# Substitutions in an antibody Fv against a KOW domain-containing protein

The surface covered by this antibody Fv lay on a KOW domain-containing protein, where strands rich in hydrophobic side chains were bordered by loops bearing several charged ones. All structures and binding outcomes described here came from computation, and none was measured.

Target sequence: MKSLEETVRKLIKYVCLKKGDRVRITDGRFAGSEGTILAIGKLLIVRLPLSPKNLFVVVSRDEIELV

Starting Fv: VH: EVQLVESGGGLVQPGGSLRLSCAASGFTLSDYAMHWVRQAPGKGLEWVASIYVLNDKKYYADSVKGRFTISADTSKNTAYLQMNSLRAEDTAVYYCARFNVNIEGDELSGLDYWGQGTLVTVSS VL: DIQMTQSPSSLSASVGDRVTITCRASQSIDNFFAWYQQKPGKAPKLLIYSADDLESGVPSRFSGSRSGTDFTLTISSLQPEDFATYYCQQYDFPYWTFGQGTKVEIK

Here is the predicted structure of the unmutated complex.
Amino acid sequence: MKSLEETVRKLIKYVCLKKGDRVRITDGRFAGSEGTILAIGKLLIVRLPLSPKNLFVVVSRDEIELV
Amino acid sequence: EVQLVESGGGLVQPGGSLRLSCAASGFTLSDYAMHWVRQAPGKGLEWVASIYVLNDKKYYADSVKGRFTISADTSKNTAYLQMNSLRAEDTAVYYCARFNVNIEGDELSGLDYWGQGTLVTVSS
Amino acid sequence: DIQMTQSPSSLSASVGDRVTITCRASQSIDNFFAWYQQKPGKAPKLLIYSADDLESGVPSRFSGSRSGTDFTLTISSLQPEDFATYYCQQYDFPYWTFGQGTKVEIK
Repeated sequence: MKSLEETVRKLIKYVCLKKGDRVRITDGRFAGSEGTILAIGKLLIVRLPLSPKNLFVVVSRDEIELV
Repeated sequence: EVQLVESGGGLVQPGGSLRLSCAASGFTLSDYAMHWVRQAPGKGLEWVASIYVLNDKKYYADSVKGRFTISADTSKNTAYLQMNSLRAEDTAVYYCARFNVNIEGDELSGLDYWGQGTLVTVSS
Repeated sequence: DIQMTQSPSSLSASVGDRVTITCRASQSIDNFFAWYQQKPGKAPKLLIYSADDLESGVPSRFSGSRSGTDFTLTISSLQPEDFATYYCQQYDFPYWTFGQGTKVEIK
């Protein structure tokens, strides 16, 4: 279980994230929520489907996983 | 109608404190990020702080880090800037502004609405 | 920190002139870039976002372009209401920087 989680984190670390990728938030108030990457800088902006318009959060790469 | 109204500026001595407010209407604060941008008399624009309201992420310019605190009260639809240990170089008009995401293009759309500004003067 | 070097600091132009303002980023910022217009005693107004996207309600005589870390604002035919100060801005998360401004004055 622990080694699988480490493997998944390593894959996310080495995967080339891009705008439009589907991700799950892994930490904080929105852990378990799925969304879409809107922007990639030093941090990420992720749109959450909780609102149809301007709902978004700023997260680090360590706070997400690909789905 | 989107509006942003700053308040709380005034004259204060070095080392003093002020709390600025940015009252928002025409939109829900938690759907956006809010920013403070200041402009010293006769000078350019300087970004000060931002809050990504939905997940409470806060960021500060190095010039104010440790002295200023940005916050939001979603029940009042208002953002705040608590300014402590004020210095003469903090003298400026302070604007609040809204950061938006252009949903149609999936693009970040800059600071699309600004308040009128509130003047902070730090002087002996 | 990402520095935004804006040029010129000021320029004089006549109504009808084509005006070009440039801004250089000290490192790559992708298209996380905007132009603002500010008139005396007023808050800044967003003109261009994402380097070349025109904000709603902004006249089509304004345009933006990008070449690497060099960004350009062009006014194709200067109008009386365009005499203002223009600021560039980078918004690569989470730390933001403005250029020092370009004052466009009537000749």

HC and LC mark residues of the binder's heavy and light chains, and residues without a prefix belong to the target. Numbering runs sequentially along each chain and follows no antibody scheme.

In the starting model, CDR-H2 lay against F30, L43 and the stretch from L55 to V58, with HC K57 forming a salt bridge to E63. CDR-H1 met N54 and F56, CDR-H3 reached L38, A39, I45 and F56, and the light chain covered residues from A39 to I45. Each round was built on and compared with the baseline, meaning the best design up to that point.

## Round 1: HC V101L/LC D92Q

Predicted affinity decreased with HC V101L/LC D92Q. In CDR-H3, the leucine touched L38 and F56 just as the valine had, so its extra carbon found no new partner. In CDR-L3, the aspartate had only grazed G41 and K42, while the glutamine rested against G41 alone. Either crowding at HC 101 or the loss of a negative charge near K42 could have been responsible. The starting design remained the baseline.

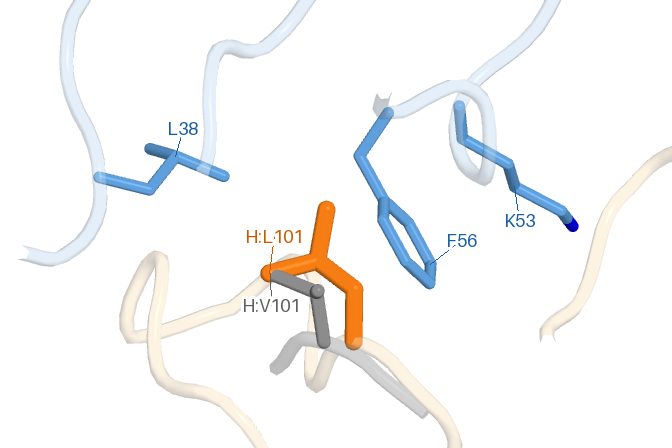
HC V101L is shown with target L38, K53 and F56; in the close-ups the old side chain is gray, the new one orange and the target's residues blue. Here and below, any dashes link polar atoms that lie close in one sampled model; the text counts only contacts that most of the models share.

## Round 2: LC P94I

LC P94I was predicted to diminish binding sharply. The CDR-L3 proline had leaned on L43, and with isoleucine the Fv could not be placed reliably on the target. Both side chains are nonpolar, so the proline's compact shape or its restraint on the loop backbone may have been what mattered. It was retained.

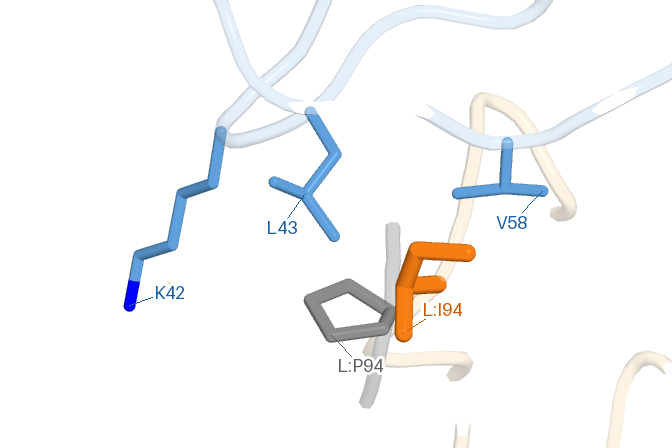
LC P94I is shown with target K42, L43 and V58.

## Round 3: HC A33L

With HC A33L, predicted affinity was far lower. The alanine in CDR-H1 had set its methyl group against F56, whereas the leucine variant yielded no dependable complex. Leucine would normally suit an aromatic neighbor, which suggested a shortage of room. The baseline was unchanged.

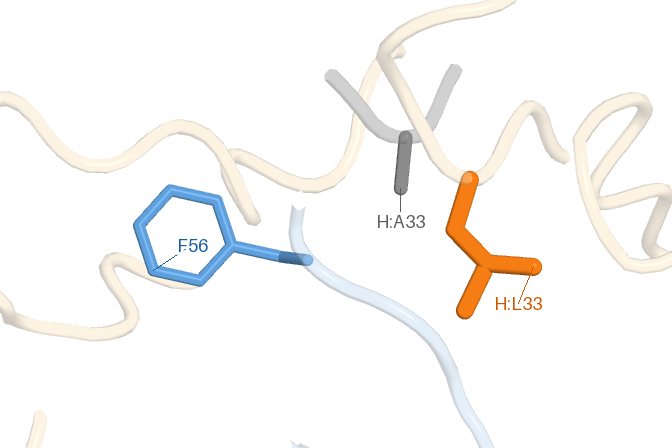
HC A33L is shown with target F56.

## Round 4: HC L29I/Y32V

Predicted affinity increased with HC L29I/Y32V, both in CDR-H1. Neither leucine nor isoleucine at HC 29 made a lasting target contact. HC Y32 had touched and hydrogen-bonded to N54, and the smaller valine gave this up for a glancing contact with F56.

The new bonds appeared on the other chain: LC Q27 hydrogen-bonded to K42, and the backbone of LC F93 to that of L43. A trimmed CDR-H1 may have let the Fv settle differently, although neither substitution could be credited alone. The pair entered the baseline, in which LC D92 also formed a salt bridge with K42.

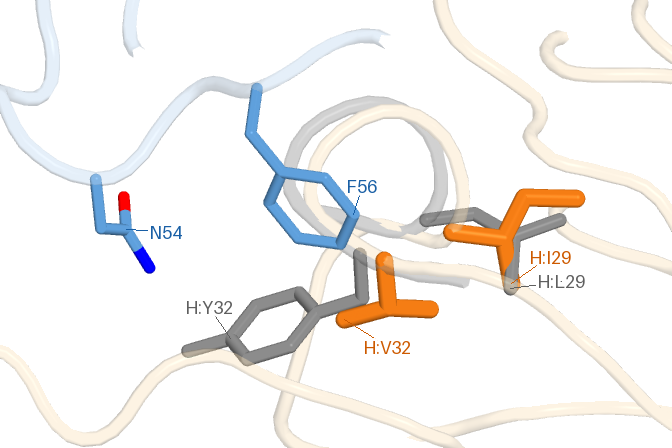
HC Y32V and HC L29I are shown with target N54 and F56.

## Round 5: HC L54Y

HC L54Y was expected to hurt binding badly. This CDR-H2 leucine had nestled among F30, L55 and V57, a nonpolar patch well suited to a branched aliphatic side chain. The tyrosine variant had no trustworthy placement, perhaps because a long, flat ring with a polar tip fitted the patch poorly. Leucine stayed.

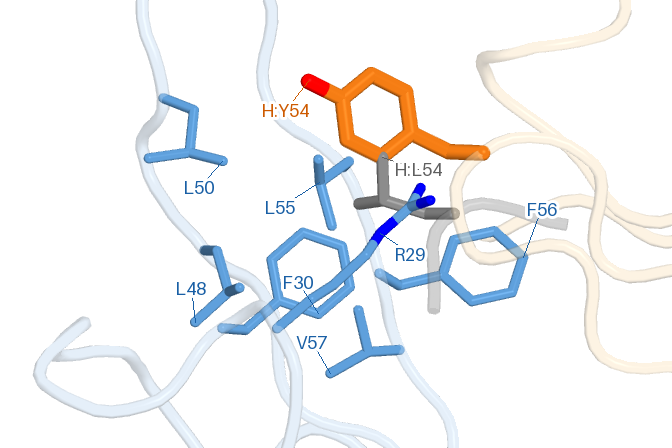
HC L54Y is shown with target residues including F30, L55 and V57.

## Round 6: LC D92N

A large decrease in predicted affinity followed LC D92N. The CDR-L3 aspartate had lain against G41 and held K42 through both a salt bridge and a hydrogen bond to its backbone. Asparagine has nearly the same shape but no charge, and with it the binding mode became uncertain. This pointed to the carboxylate as the useful feature, and the substitution was dropped.

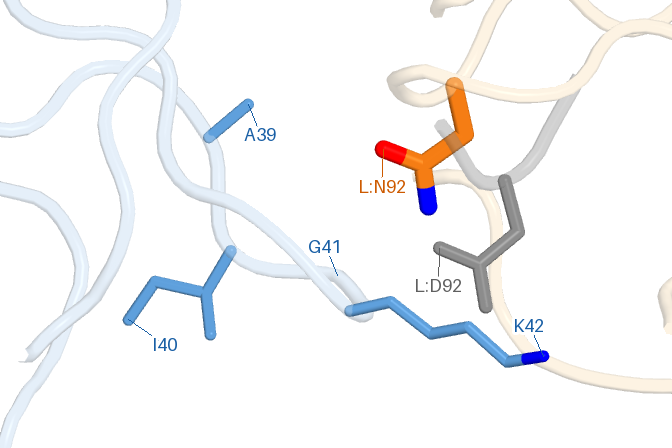
LC D92N is shown with target A39, I40, G41 and K42.

## Round 7: HC Y52F/LC F93K

For HC Y52F/LC F93K, predicted affinity was much lower, and no convincing complex emerged. HC Y52 in CDR-H2 had touched F56 and V58, and phenylalanine removed only its hydroxyl. LC F93 in CDR-L3 had spread across A39, G41, L43, L44 and I45. Putting lysine's charge on that nonpolar surface seemed the likelier cause, but the two effects were not separated. Neither substitution was kept.

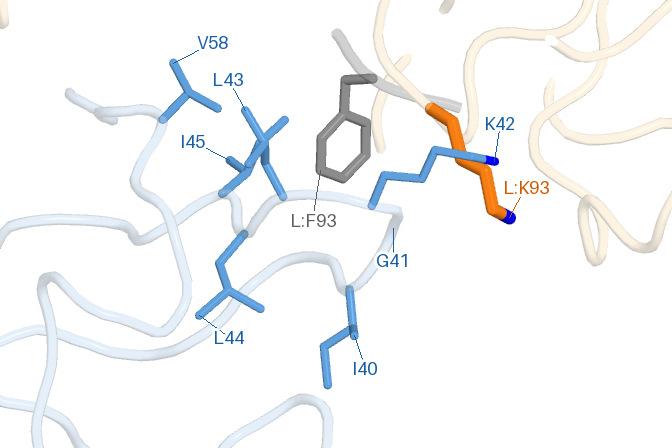
LC F93K, with the variant laid onto the earlier design's pose, is shown with target residues including G41, L43 and I45.

## Round 8: HC S30T/N55S/K57R/D106I

HC S30T/N55S/K57R/D106I was predicted to diminish binding greatly. HC S30 in CDR-H1 had no consistent partner. In CDR-H2, HC N55 had touched F30 and V57 and hydrogen-bonded to the V58 backbone, while HC K57 had lain along V58 and paired with E63. HC D106 in CDR-H3 had formed a salt bridge with R47 and a backbone hydrogen bond to K19.

Serine shortened the reach toward V58, arginine kept the charge in a bulkier form, and isoleucine could not pair with R47. The variant's position on the target was unresolved, leaving the cause open, and the baseline stood.

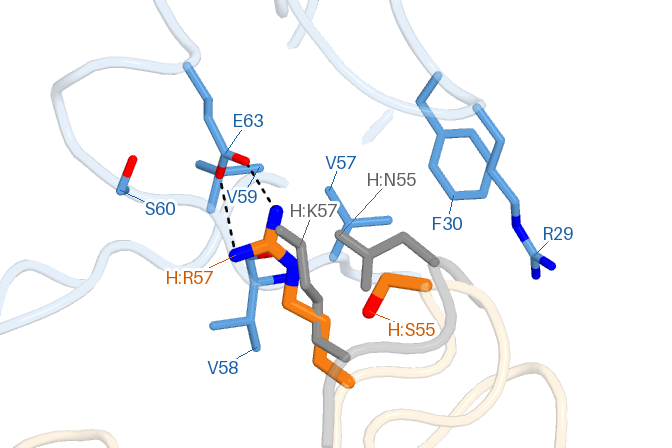
HC N55S and HC K57R are shown with target residues including F30, V57, V58 and E63.

## Round 9: HC A33Y/L54Y/LC D92L/F93T

Predicted affinity decreased steeply with HC A33Y/L54Y/LC D92L/F93T, which gave no reliable complex. The set put a large ring where HC A33 had brushed F56, removed the charge facing K42, and shrank the LC F93 side chain that had covered L43 and I45. It also repeated HC L54Y, already costly by itself, so little could be learned about the others. All were discarded.

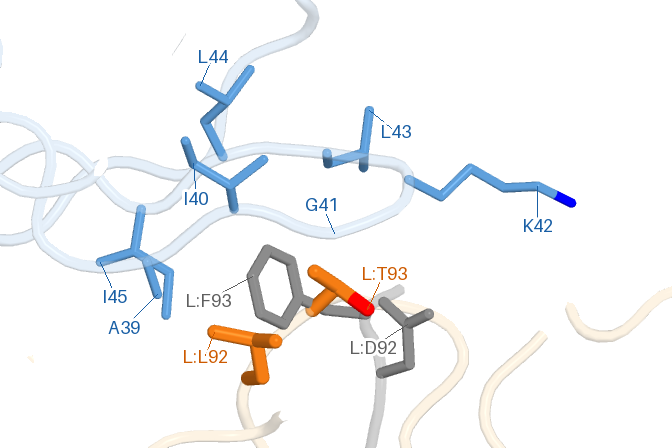
LC F93T and LC D92L are shown with target residues including G41, K42, L43 and I45.

## Round 10: HC N55D

Predicted affinity was far lower with HC N55D. The aspartate in CDR-H2 still touched F30 but lost asparagine's contact with V57 and its hydrogen bond to the V58 backbone. An amide can donate a hydrogen bond where a carboxylate cannot, and a charge is costly to bury, either of which might explain the result.

The Fv also shifted. HC K57 now bonded to the V58 backbone, HC V101 made a backbone hydrogen bond with F56, and HC N102 met K53. Meanwhile HC D31 left L55, HC Y52 left F56 and HC L54 left V57. The new contacts apparently did not make up for these losses, and asparagine was retained.

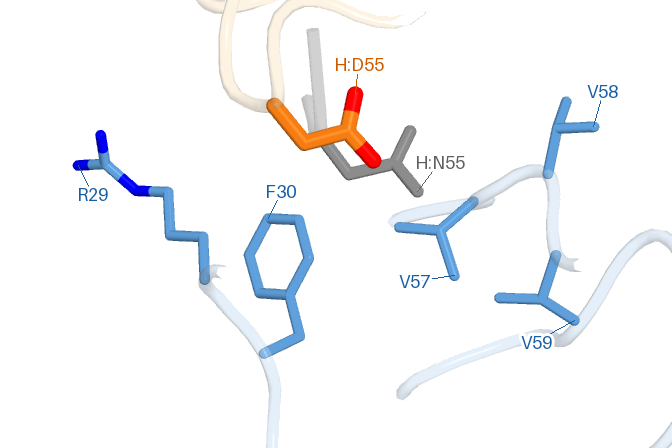
HC N55D is shown with target residues including F30, V57 and V58.

## Round 11: HC F99G

HC F99G was expected to hurt binding severely. The phenylalanine at the base of CDR-H3 had only skimmed F56, yet the glycine variant could not be docked with any certainty. So light a contact did not explain the loss; the ring may have supported the loop, which glycine would leave more flexible. The baseline kept HC F99.

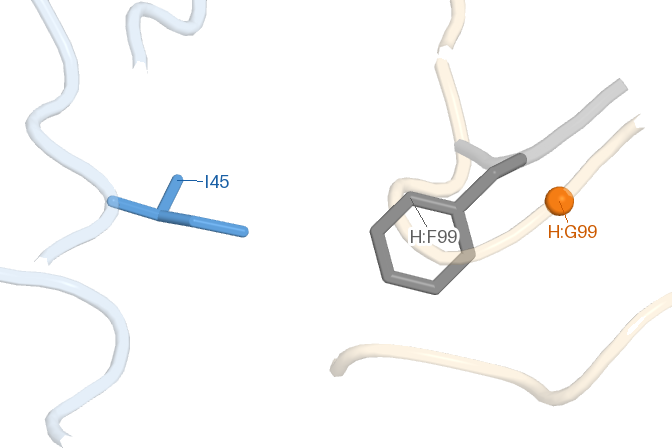
HC F99G is shown with target I45.

## Round 12: LC Q27I/D92W

LC Q27I/D92W brought a large decrease in predicted affinity. Isoleucine in CDR-L1 lost the glutamine's hydrogen bond to K42 and found no regular partner. Tryptophan in CDR-L3 lay against A39 and G41 but gave up the aspartate's bonds to K42. Elsewhere HC D106 gained packing against R47, while HC K57 lost V58 and LC F93 lost its backbone bond to L43. Added nonpolar surface seemed a poor trade for the polar hold on K42, and the pair was set aside.

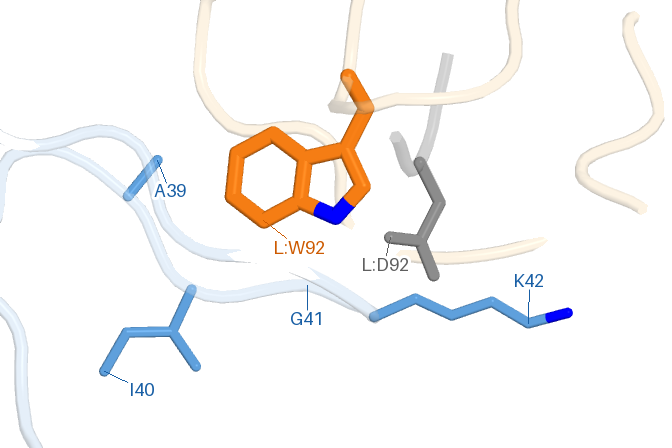
LC D92W is shown with target A39, I40, G41 and K42.

## Round 13: HC L54R/D106E/L108Y/LC P94A

With HC L54R/D106E/L108Y/LC P94A, predicted affinity was much lower and the modelled placement was unreliable. Arginine brought a charge to the nonpolar patch of F30, L55 and V57, and glutamate lengthened the acid that had paired with R47. Tyrosine enlarged a CDR-H3 side chain that had rested on A39 and I45, while alanine removed the proline ring beside L43. Any of these could have contributed, and none was carried forward.

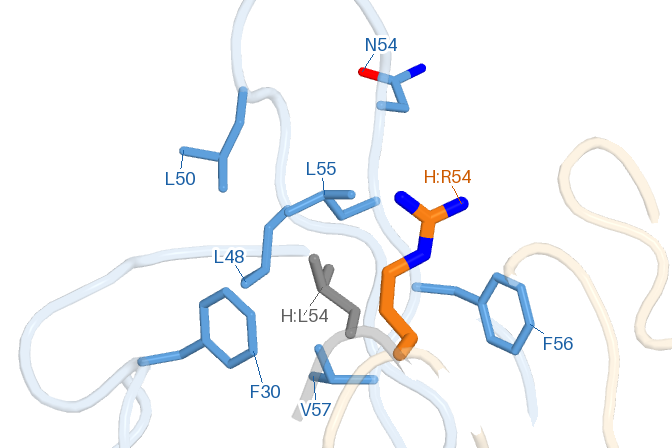
HC L54R is shown with target residues including F30, L55 and V57.

## Round 14: HC L54R/N55S/F99Y/I103M

HC L54R/N55S/F99Y/I103M was predicted to diminish binding heavily, and no credible arrangement of the complex was found. In CDR-H3, HC F99 and HC I103 had made only faint contact with F56 and N54, respectively. The CDR-H2 substitutions altered both residues that had held F30 and V57, making them the more obvious suspects, though this remained an inference. The baseline did not change.

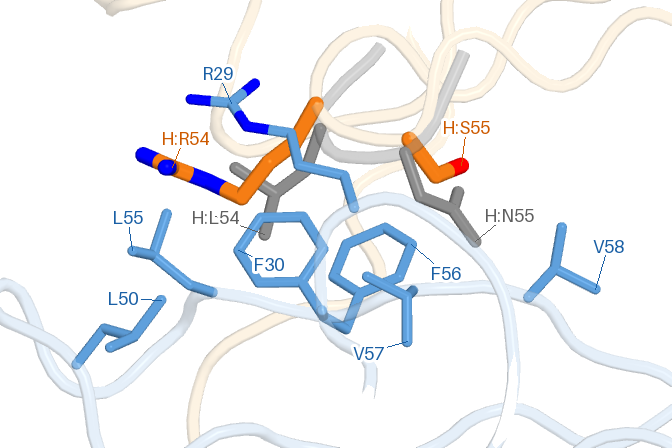
HC L54R and HC N55S, with the variant laid onto the earlier design's pose, are shown with target residues including F30, L55, V57 and V58.

## Round 15: HC V101H

Predicted affinity decreased sharply with HC V101H. The CDR-H3 valine had sat against L38 and F56, and histidine left the binding mode undefined. Its ring is both larger and more polar. Together with the less clear-cut leucine result in round 1, this suggested a site suited to a small nonpolar side chain. Valine stayed.

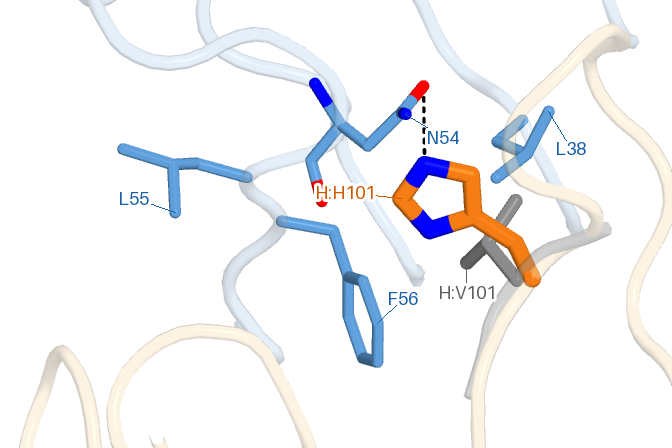
HC V101H is shown with target L38, N54, L55 and F56.

## Round 16: HC D31E/I103V/S109N/LC F32Y

HC D31E/I103V/S109N/LC F32Y was predicted to boost binding. In CDR-H1, the aspartate had touched L55; the longer glutamate kept that contact and reached K53 to form a salt bridge. In CDR-H3, HC I103 had merely brushed N54, whereas valine settled among L38, R47, N54, L55 and F56 and made a backbone hydrogen bond to R47. The smaller side chain may have let the loop sit closer.

HC 109, also in CDR-H3, had no persistent target contact before or after. In CDR-L1, tyrosine preserved the phenylalanine's contacts with A39 and I40 and added a hydrogen bond to the I40 backbone, plausibly through its hydroxyl. The individual contributions were unknown, and the whole set joined the baseline.

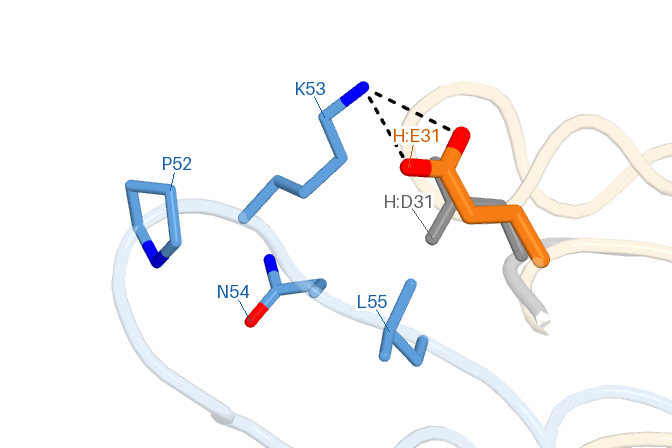
HC D31E is shown with target P52, K53, N54 and L55.

## Round 17: HC N55G/E107D/L108I/LC F93M

Predicted affinity was far lower for HC N55G/E107D/L108I/LC F93M, which produced no dependable complex. Glycine removed the side chain that had met F30, V57 and V58. HC E107 in CDR-H3 had no stable partner, and isoleucine moved the branch point of the neighbor that had touched A39 and I45. Methionine put a flexible chain in place of LC F93, which had spanned A39 to I45 and bonded through its backbone to K42 and L43. The losses at HC 55 and LC 93 were plausible causes, but neither was isolated. The set was not adopted.

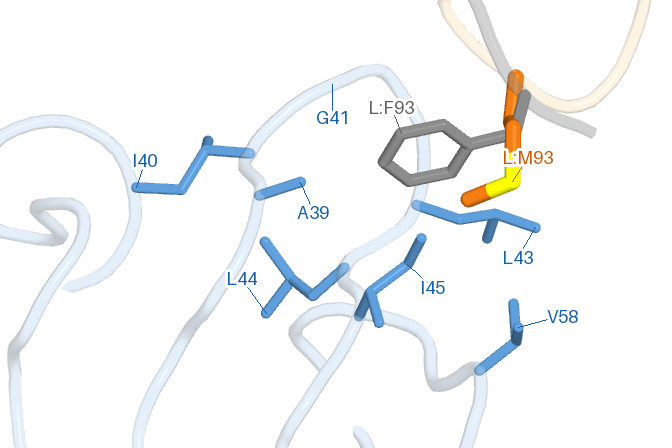
LC F93M is shown with target residues including A39, G41, L43 and I45.

## Round 18: HC G105R

Predicted affinity increased with HC G105R. Neither glycine nor arginine at this CDR-H3 position kept contact with the target, although HC V101 newly touched I45. Direct contacts therefore offered little explanation. Replacing a flexible glycine may have steadied the loop, with no evidence that the charge itself mattered. This variant became the baseline.

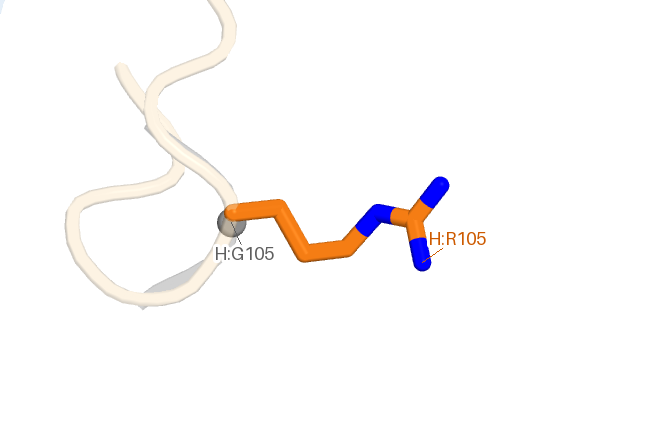
HC G105R is shown, with no target residue close enough to be drawn.

## The resulting design

The round 18 design was the best overall, carrying HC L29I/D31E/Y32V/I103V/G105R/S109N and LC F32Y. Its predicted affinity was far higher than that of the starting Fv, and its interface was modelled with confidence.

Final Fv: VH: EVQLVESGGGLVQPGGSLRLSCAASGFTISEVAMHWVRQAPGKGLEWVASIYVLNDKKYYADSVKGRFTISADTSKNTAYLQMNSLRAEDTAVYYCARFNVNVERDELNGLDYWGQGTLVTVSS VL: DIQMTQSPSSLSASVGDRVTITCRASQSIDNYFAWYQQKPGKAPKLLIYSADDLESGVPSRFSGSRSGTDFTLTISSLQPEDFATYYCQQYDFPYWTFGQGTKVEIK

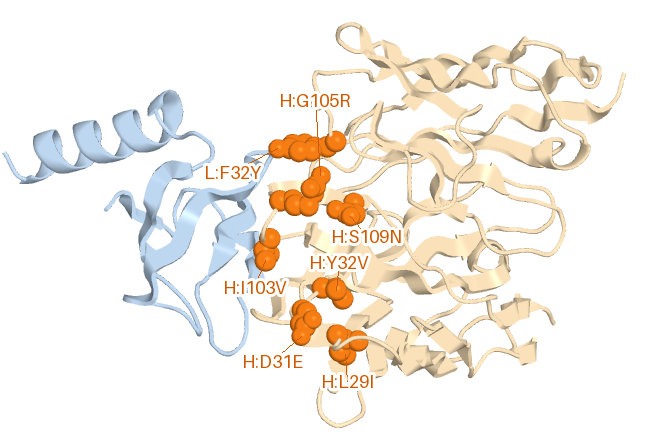
The whole final complex is shown with the target in pale blue, the binder in pale orange and the side chains that differ from the start as orange spheres.

## What the predictions favored against this target

The predictions favored closely fitted side chains over the target's hydrophobic surface. HC L54 supplied an aliphatic group for F30, L55 and V57, beside a neutral amide at HC 55 that bonded to the V58 backbone. Small valines at HC 101 and HC 103 covered F56 and nearby residues, and LC P94 met L43. Aromatic rings at HC 52, HC 59, HC 99 and LC 93, together with HC L108, covered much of the rest, though of these only HC F99 was changed alone.

Around the edge, the favored design matched charges: LC D92 with K42, HC E31 with K53, HC D106 with R47 and HC K57 with E63. The evidence was most direct for the acid at LC 92. LC Q27 and LC Y32 added hydrogen bonds to K42 and the I40 backbone.

The predictions argued against extra bulk at HC 33, HC 54 and HC 101, an acid at HC 55, a neutral residue at LC 92, and loss of the ring at HC 99 or LC 94. Every variant that altered LC F93 also fared poorly, always with other substitutions present. The predicted gains came from reshaping CDR-H1 and CDR-H3, in one round alongside LC F32Y, while CDR-H2 and CDR-L3 kept their starting sequences.